# Fitting a nanobody to an integrase DNA-binding domain

A methionine at the very start of the target chain gave this site its character, offering both a flexible, oily side chain and backbone available for hydrogen bonds. The target was an integrase DNA-binding domain-containing protein from Pseudomonas, and the binder a nanobody. Every structure and outcome here was predicted, and nothing was measured.

Target sequence: MPLSDMAIRHARPTDKTYTIGDFDGLSLMVPVNGKKRWLFRFYWAGQQVKMSFGCYPTVSLKQAREYHDEARKLLAQNINPCAHRKQ

Starting nanobody: ELQLVESGGGLVQAGGSLTVSCAASGFTGDTVLEGWSRQAPGKERELVAGIIGGRNPFYADTVKGRFTISRDNAKNTLYLQMNSLKPEDTAMYYCARQDPYDDELGRFRYYWGQGTQVTVSG

The two are predicted to dock like this:
Amino acid sequence: MPLSDMAIRHARPTDKTYTIGDFDGLSLMVPVNGKKRWLFRFYWAGQQVKMSFGCYPTVSLKQAREYHDEARKLLAQNINPCAHRKQ
Amino acid sequence: ELQLVESGGGLVQAGGSLTVSCAASGFTGDTVLEGWSRQAPGKERELVAGIIGGRNPFYADTVKGRFTISRDNAKNTLYLQMNSLKPEDTAMYYCARQDPYDDELGRFRYYWGQGTQVTVSG
Repeated sequence: MPLSDMAIRHARPTDKTYTIGDFDGLSLMVPVNGKKRWLFRFYWAGQQVKMSFGCYPTVSLKQAREYHDEARKLLAQNINPCAHRKQ
Repeated sequence: ELQLVESGGGLVQAGGSLTVSCAASGFTGDTVLEGWSRQAPGKERELVAGIIGGRNPFYADTVKGRFTISRDNAKNTLYLQMNSLKPEDTAMYYCARQDPYDDELGRFRYYWGQGTQVTVSG
């Protein structure tokens, strides 16, 4: 099942870092210190690339999904989202 | 093969109680998100209750105070205790879980059961 705001609000840190997936490479990392981070993993030129969309709750689930949609549209056009974001 | 098998559905009168179970067969790994969703005829599947990070339960507002989710780790079984049932709780109830399997690729495996029917009459 994908993420929901209801689920994220109840995610608490444990003694080890854990990550919960949404879809298509978007995930939320919950580290030991509790500072939740949005991660997007994708392939580029045969290598895995990982980019951050910022921290929850400053970046909401809705905003993270919007950034994810934008990044996936760039990938569909054969544009590296990491390189594009630096422009 | 890994399977989620729901059981315990049935016909119950309004105001009654019912417990549905989800037995996880063949699973040896941890889960990061598990829970129950339901689908009534003509409606979209909706999340009802879950456990995130292995220990933190959560509930939809429509069932809060009436439903309780719990896990028996020895039996590898997830439960949903449903009290004060209403006709609008009538649905097919599905259990699901999300397990990490490749941290390098950020990959997760998602599993759904086949569902158990809960019908609330009256």

Numbering ran sequentially along each chain, following no antibody scheme. At the start, binder L33, L47 and W112 surrounded that methionine, target M1. CDR2 lay against the target helix bearing M6, A7 and H10, while CDR3 covered the target strand from T19 to D22. A script built each candidate from the best design so far, the parent.

## 1. G35L and R55L

Binder G35 in CDR1 only grazed target M1, and binder R55 in CDR2 grazed target T14. With leucine at both, predicted binding strength seemed far lower than for the parent. No reliable pose emerged, so contacts could not explain the loss, though crowding near target M1 was one possibility.

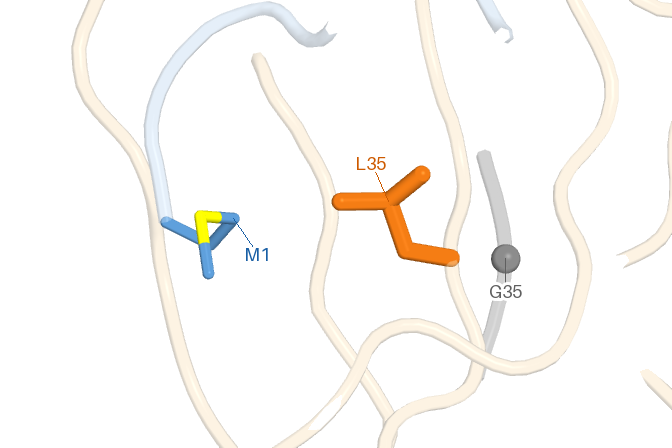
G35L beside target M1, with the old side chain gray, the new one orange and the target's residues blue. These views use one predicted model apiece and draw its polar contacts as dashes; some don't hold up in repeat predictions, and the text doesn't count them.

## 2. N56I and D103E

Binder N56 in CDR2 rested on target H10 and R12 and hydrogen-bonded to the histidine's backbone, while binder D103 in CDR3 brushed target R41. The prediction flagged this pair as probably tighter, and it became the parent.

Binder I56 kept only target R12, and binder E103 had no steady partner. Elsewhere, binder R97 gained a backbone hydrogen bond with target M1, binder L33 reached target A7, and binder I52 traded target I20 for Y18. Isoleucine may have suited the arginine's hydrocarbon stem, but neither change was tested alone.

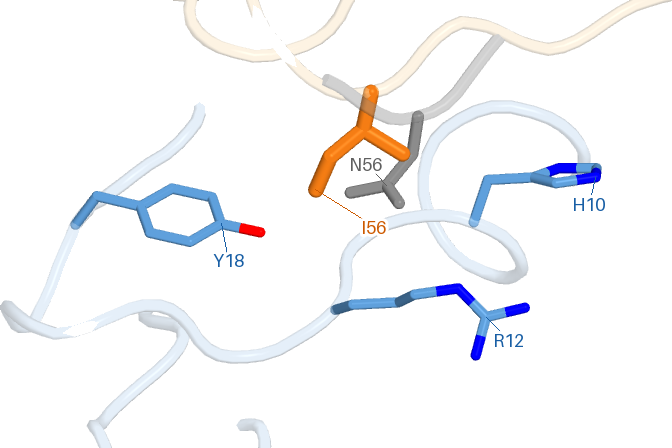
N56I with target H10, R12 and Y18.

## 3. F108Y

Binder F108 in CDR3 lay across target T19, I20, G21 and S27. With a hydroxyl added to its ring, the modelled complex held about as before, and the parent stayed. Tyrosine still covered target G21 and S27 and hydrogen-bonded to T19 and R41. Those bonds perhaps only repaid the lost packing and the cost of shedding water.

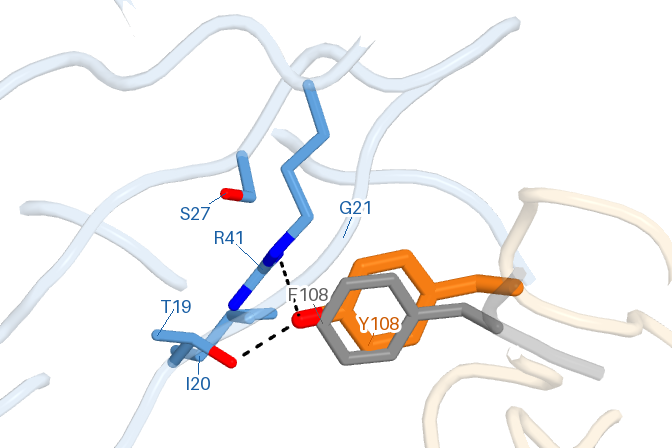
F108Y with target T19, I20, G21, S27 and R41.

## 4. F108S and Y110T

Both changes removed CDR3 rings: binder F108 from the target strand, and binder Y110, which touched target M1 and hydrogen-bonded to the backbone of target D22. When they entered the parent, predicted binding weakened. Serine scarcely reached target G21, while threonine packed and hydrogen-bonded at target M1 but lost D22. The shorter side chains probably covered too little surface, though their shares could not be separated.

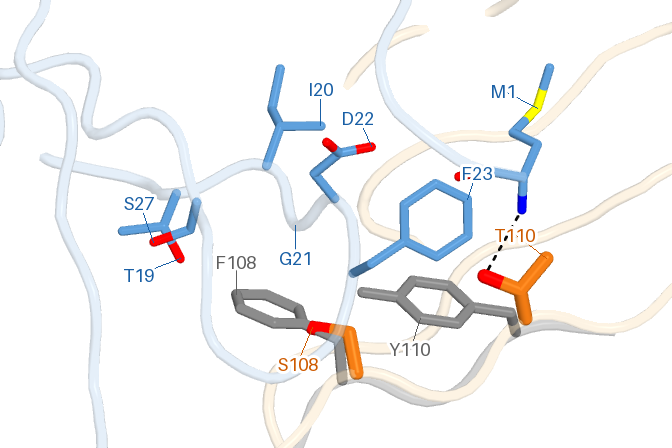
F108S and Y110T with target M1, T19 through F23, and S27.

## 5. Y101Q

Binder Y101 in CDR3 leaned on target R41 and hydrogen-bonded to target Q48. The calculation placed glutamine level with the parent, which was retained. The new residue made no lasting contact, while binder L105 picked up target Y43. The tyrosine's contacts were apparently modest or replaceable.

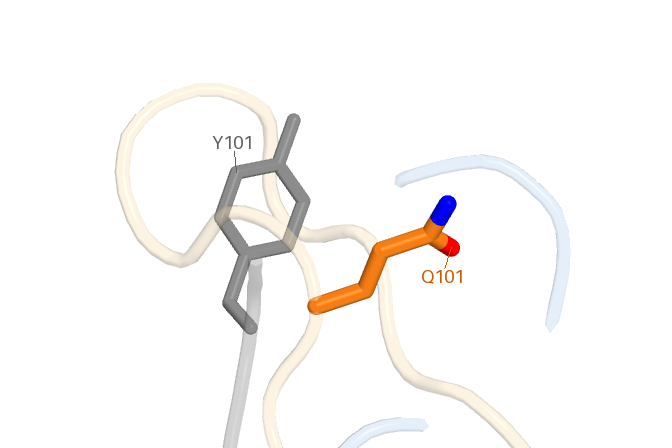
Y101Q, with the old binder laid onto the new pose.

## 6. F108E

Next, an acid replaced the binder ring lying over target T19, I20, G21 and S27. Computed binding strength seemed lower than for the parent. Glutamate hydrogen-bonded to the backbone of target G25 but gave up the packing, and binder R97 lost its bond to target M1. In this parent, the polar contact apparently did not cover those losses.

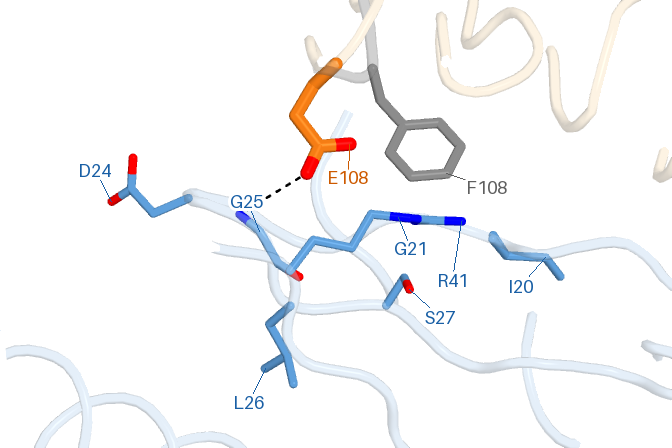
F108E with target I20, G21, D24 through S27, and R41.

## 7. G54D and P57T

Neither binder G54 nor P57, both in CDR2, held a steady contact with the target. The prediction marked this candidate as probably indistinguishable from the parent, and it was set aside. The replacements found no partners either, which likely explained the indifference, although binder I52 slipped off target H10.

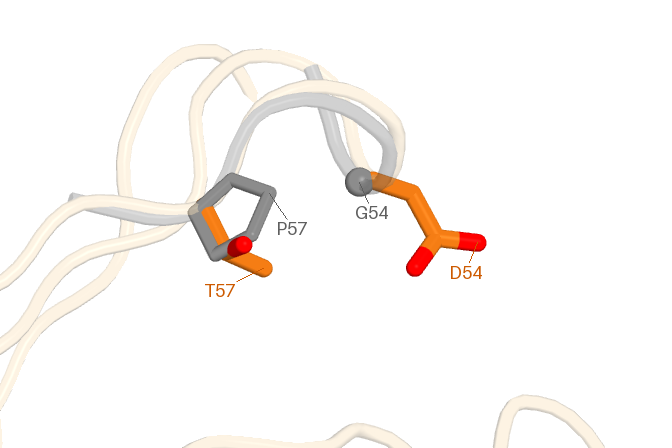
G54D and P57T in the binder.

## 8. F108K

Now a flexible, positive side chain replaced binder F108 over the target strand and S27. Owing to this change, the modelled complex weakened. Lysine touched only target G21, suggesting that it had surrendered the ring's broad contact without a substitute.

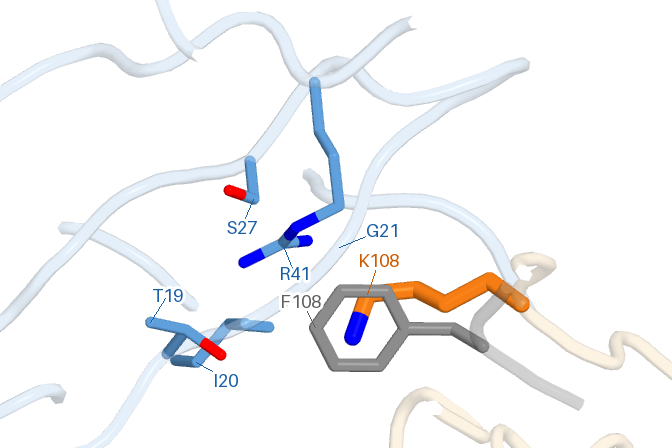
F108K with target T19, I20, G21, S27 and R41.

## 9. R55G and F58H

In CDR2, binder R55 skimmed target T14 and D15, and binder F58 sat against target M6, A7 and H10. When both changes were introduced, predicted binding fell sharply.

Glycine had no steady contact, yet histidine touched the same helix residues as phenylalanine. Binder L33 lost target A7, and binder R97 lost its bond to target M1. A more polar ring may have suited this largely oily patch poorly, or glycine may have loosened the loop; the contacts did not settle it.

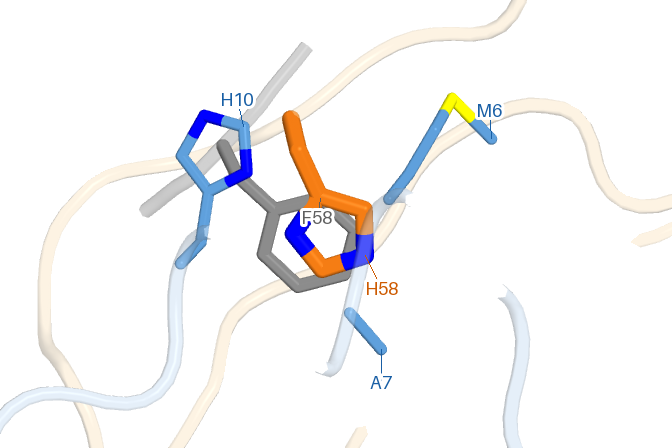
F58H with target M6, A7 and H10.

## 10. Y110H

Binder Y110 rested on target M1 and hydrogen-bonded to the backbone of target D22. The calculation placed histidine above the parent, and the change was carried forward.

Binder H110 kept those contacts, added a hydrogen bond to the backbone of target M1, and nestled against target P2 and F23. Its compact ring, with nitrogens able to donate or accept hydrogen bonds, seemed suited to bridging the target's terminus and strand. Binder Y101 meanwhile lost its bond to target Q48.

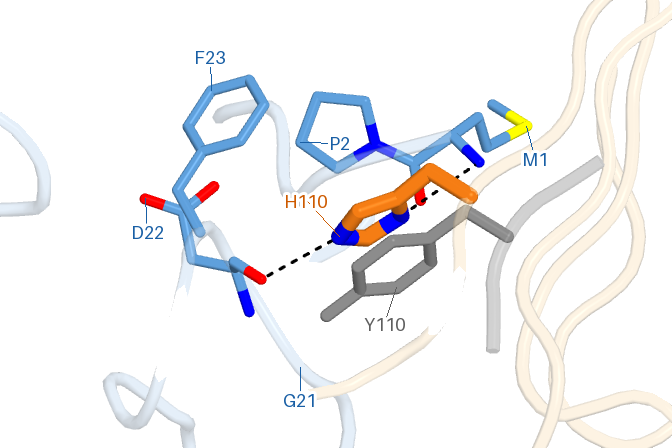
Y110H with target M1, P2, G21, D22 and F23.

## 11. G35W and F58V

Binder G35 lay just within reach of target M1, and binder F58 covered target M6, A7 and H10. The prediction flagged the pair as probably much looser than the new parent. Tryptophan met target P2, valine kept only target H10, and binder L33 lost target M1, A7 and I20. Bulk at binder position 35 may have pried the surfaces apart, though reduced helix packing could also have contributed.

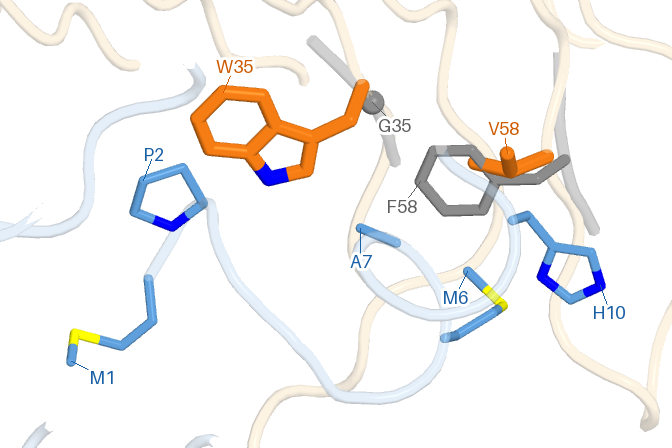
G35W and F58V with target M1, P2, M6, A7 and H10.

## 12. A96I

Binder A96, at the base of CDR3, sat against target M1. Owing to this single change, the computed complex weakened greatly. Isoleucine hardly touched the methionine despite being larger, and binder L33 again lost target M1, A7 and I20. The space around the methionine probably had no room for a branched side chain here.

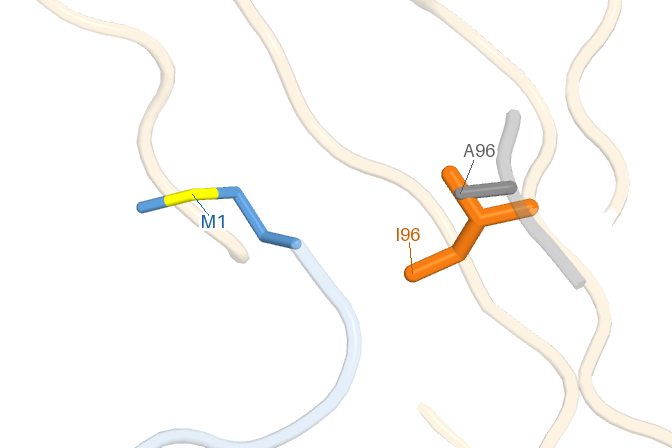
A96I beside target M1.

## 13. G35R and G106S

Both binder glycines made only glancing contact, G35 with target M1 and G106 in CDR3 with target D24, G25 and Y43. Predicted binding strength for this candidate seemed far lower than for the parent.

Arginine hydrogen-bonded to the backbone of target M1 and P2, and serine to target R41, but binder L33 lost the same partners again. New polar contacts apparently could not replace that packing. Every enlargement of binder G35 had fared badly, although always alongside another change.

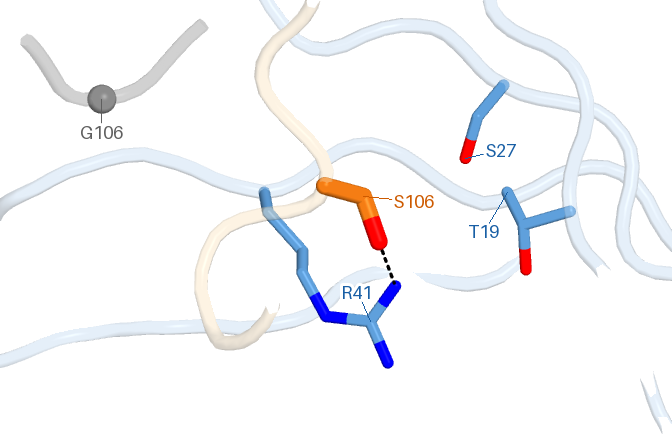
G106S with target T19, S27 and R41, the old binder laid onto the new pose.

## 14. Y101W

In this parent, binder Y101 simply leaned on target R41. When tryptophan was introduced, predicted binding was essentially unchanged, and tyrosine stayed. The larger ring kept target R41 and added G25. Together with the glutamine result, this suggested that little depended on the position.

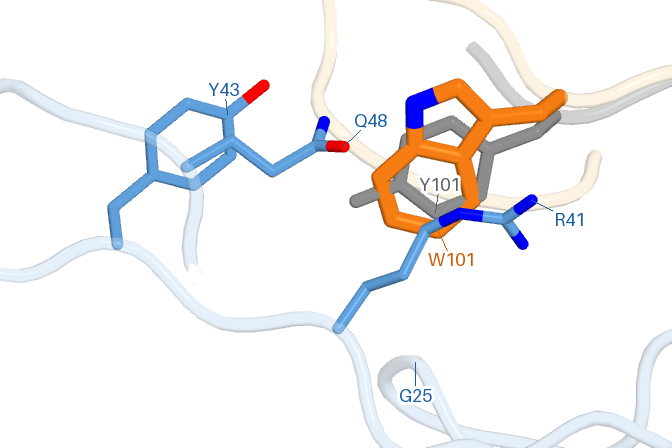
Y101W with target G25, R41, Y43 and Q48.

## 15. F108E

Glutamate returned, now in the parent carrying H110, where binder F108 touched just target G21 and S27. The calculation placed it level with the parent, and it was not adopted. This time it lay along target G21, D22 and F23 and hydrogen-bonded to the backbone of target D24 and G25. The ring perhaps had less to lose here, and the acid found packing of its own.

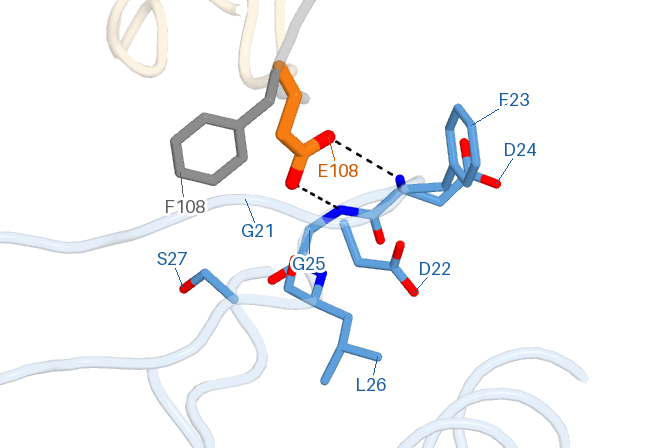
F108E with target G21 through S27.

## 16. F58I

Binder F58 still covered target M6, A7 and H10. The prediction marked isoleucine as probably indistinguishable from the parent, which remained in place. It touched the same residues, although binder L33 lost target A7 and I20, and binder I52 lost target H10. Sufficient nonpolar bulk seemed to matter more here than aromaticity.

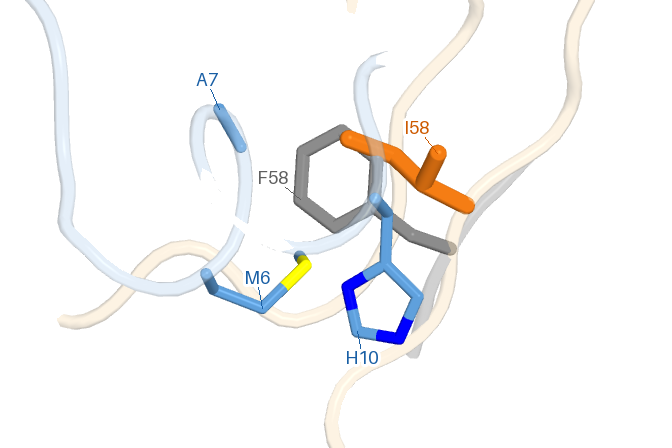
F58I with target M6, A7 and H10.

## 17. I52M and E103H

Binder I52 sat among target H10, A11, Y18 and I20. Binder E103 by now hydrogen-bonded to target Q48 and, through its backbone, to target Y43. Owing to these changes, the modelled complex weakened. Methionine lost target H10, histidine merely brushed target R41, and binder V32 and L33 came off target I20. Either the disturbed packing or the missing hydrogen bonds could have been responsible.

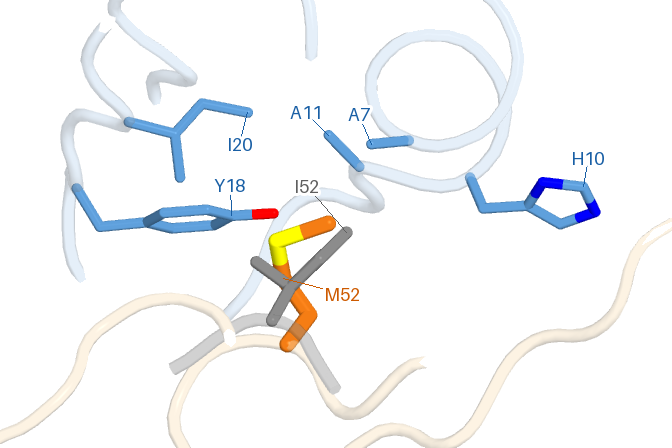
I52M with target A7, H10, A11, Y18 and I20.

## What the target asked of a binder

The best design was candidate 10, carrying N56I, D103E and Y110H. It was predicted to bind far better than the start, with a confidently modelled interface.

Final nanobody: ELQLVESGGGLVQAGGSLTVSCAASGFTGDTVLEGWSRQAPGKERELVAGIIGGRIPFYADTVKGRFTISRDNAKNTLYLQMNSLKPEDTAMYYCARQDPYDEELGRFRHYWGQGTQVTVSG

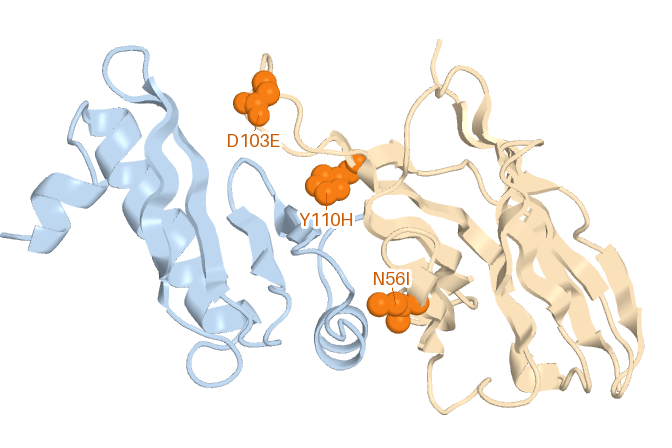
The final complex, target pale blue and binder pale orange, with side chains differing from the start as orange spheres.

The predictions favored a snug enclosure for target M1: nonpolar binder L33 and L47, small residues at binder 96 and probably 35, and hydrogen bonds to the methionine's backbone from binder R97, Q98 and H110. Histidine at 110 was the only improvement traced to a single change.

Along the target helix, they favored substantial nonpolar side chains, with phenylalanine or isoleucine at binder 58 and, less certainly, isoleucine at 52 and 56. Binder 108 needed broad contact around target G21, which an aromatic ring supplied and glutamate matched only alongside H110. Binder 54, 57 and 101 tolerated the changes tried.

Above all, the predictions argued against crowding target M1, pulling binder L33 away from it, or giving up close packing merely to add hydrogen bonds.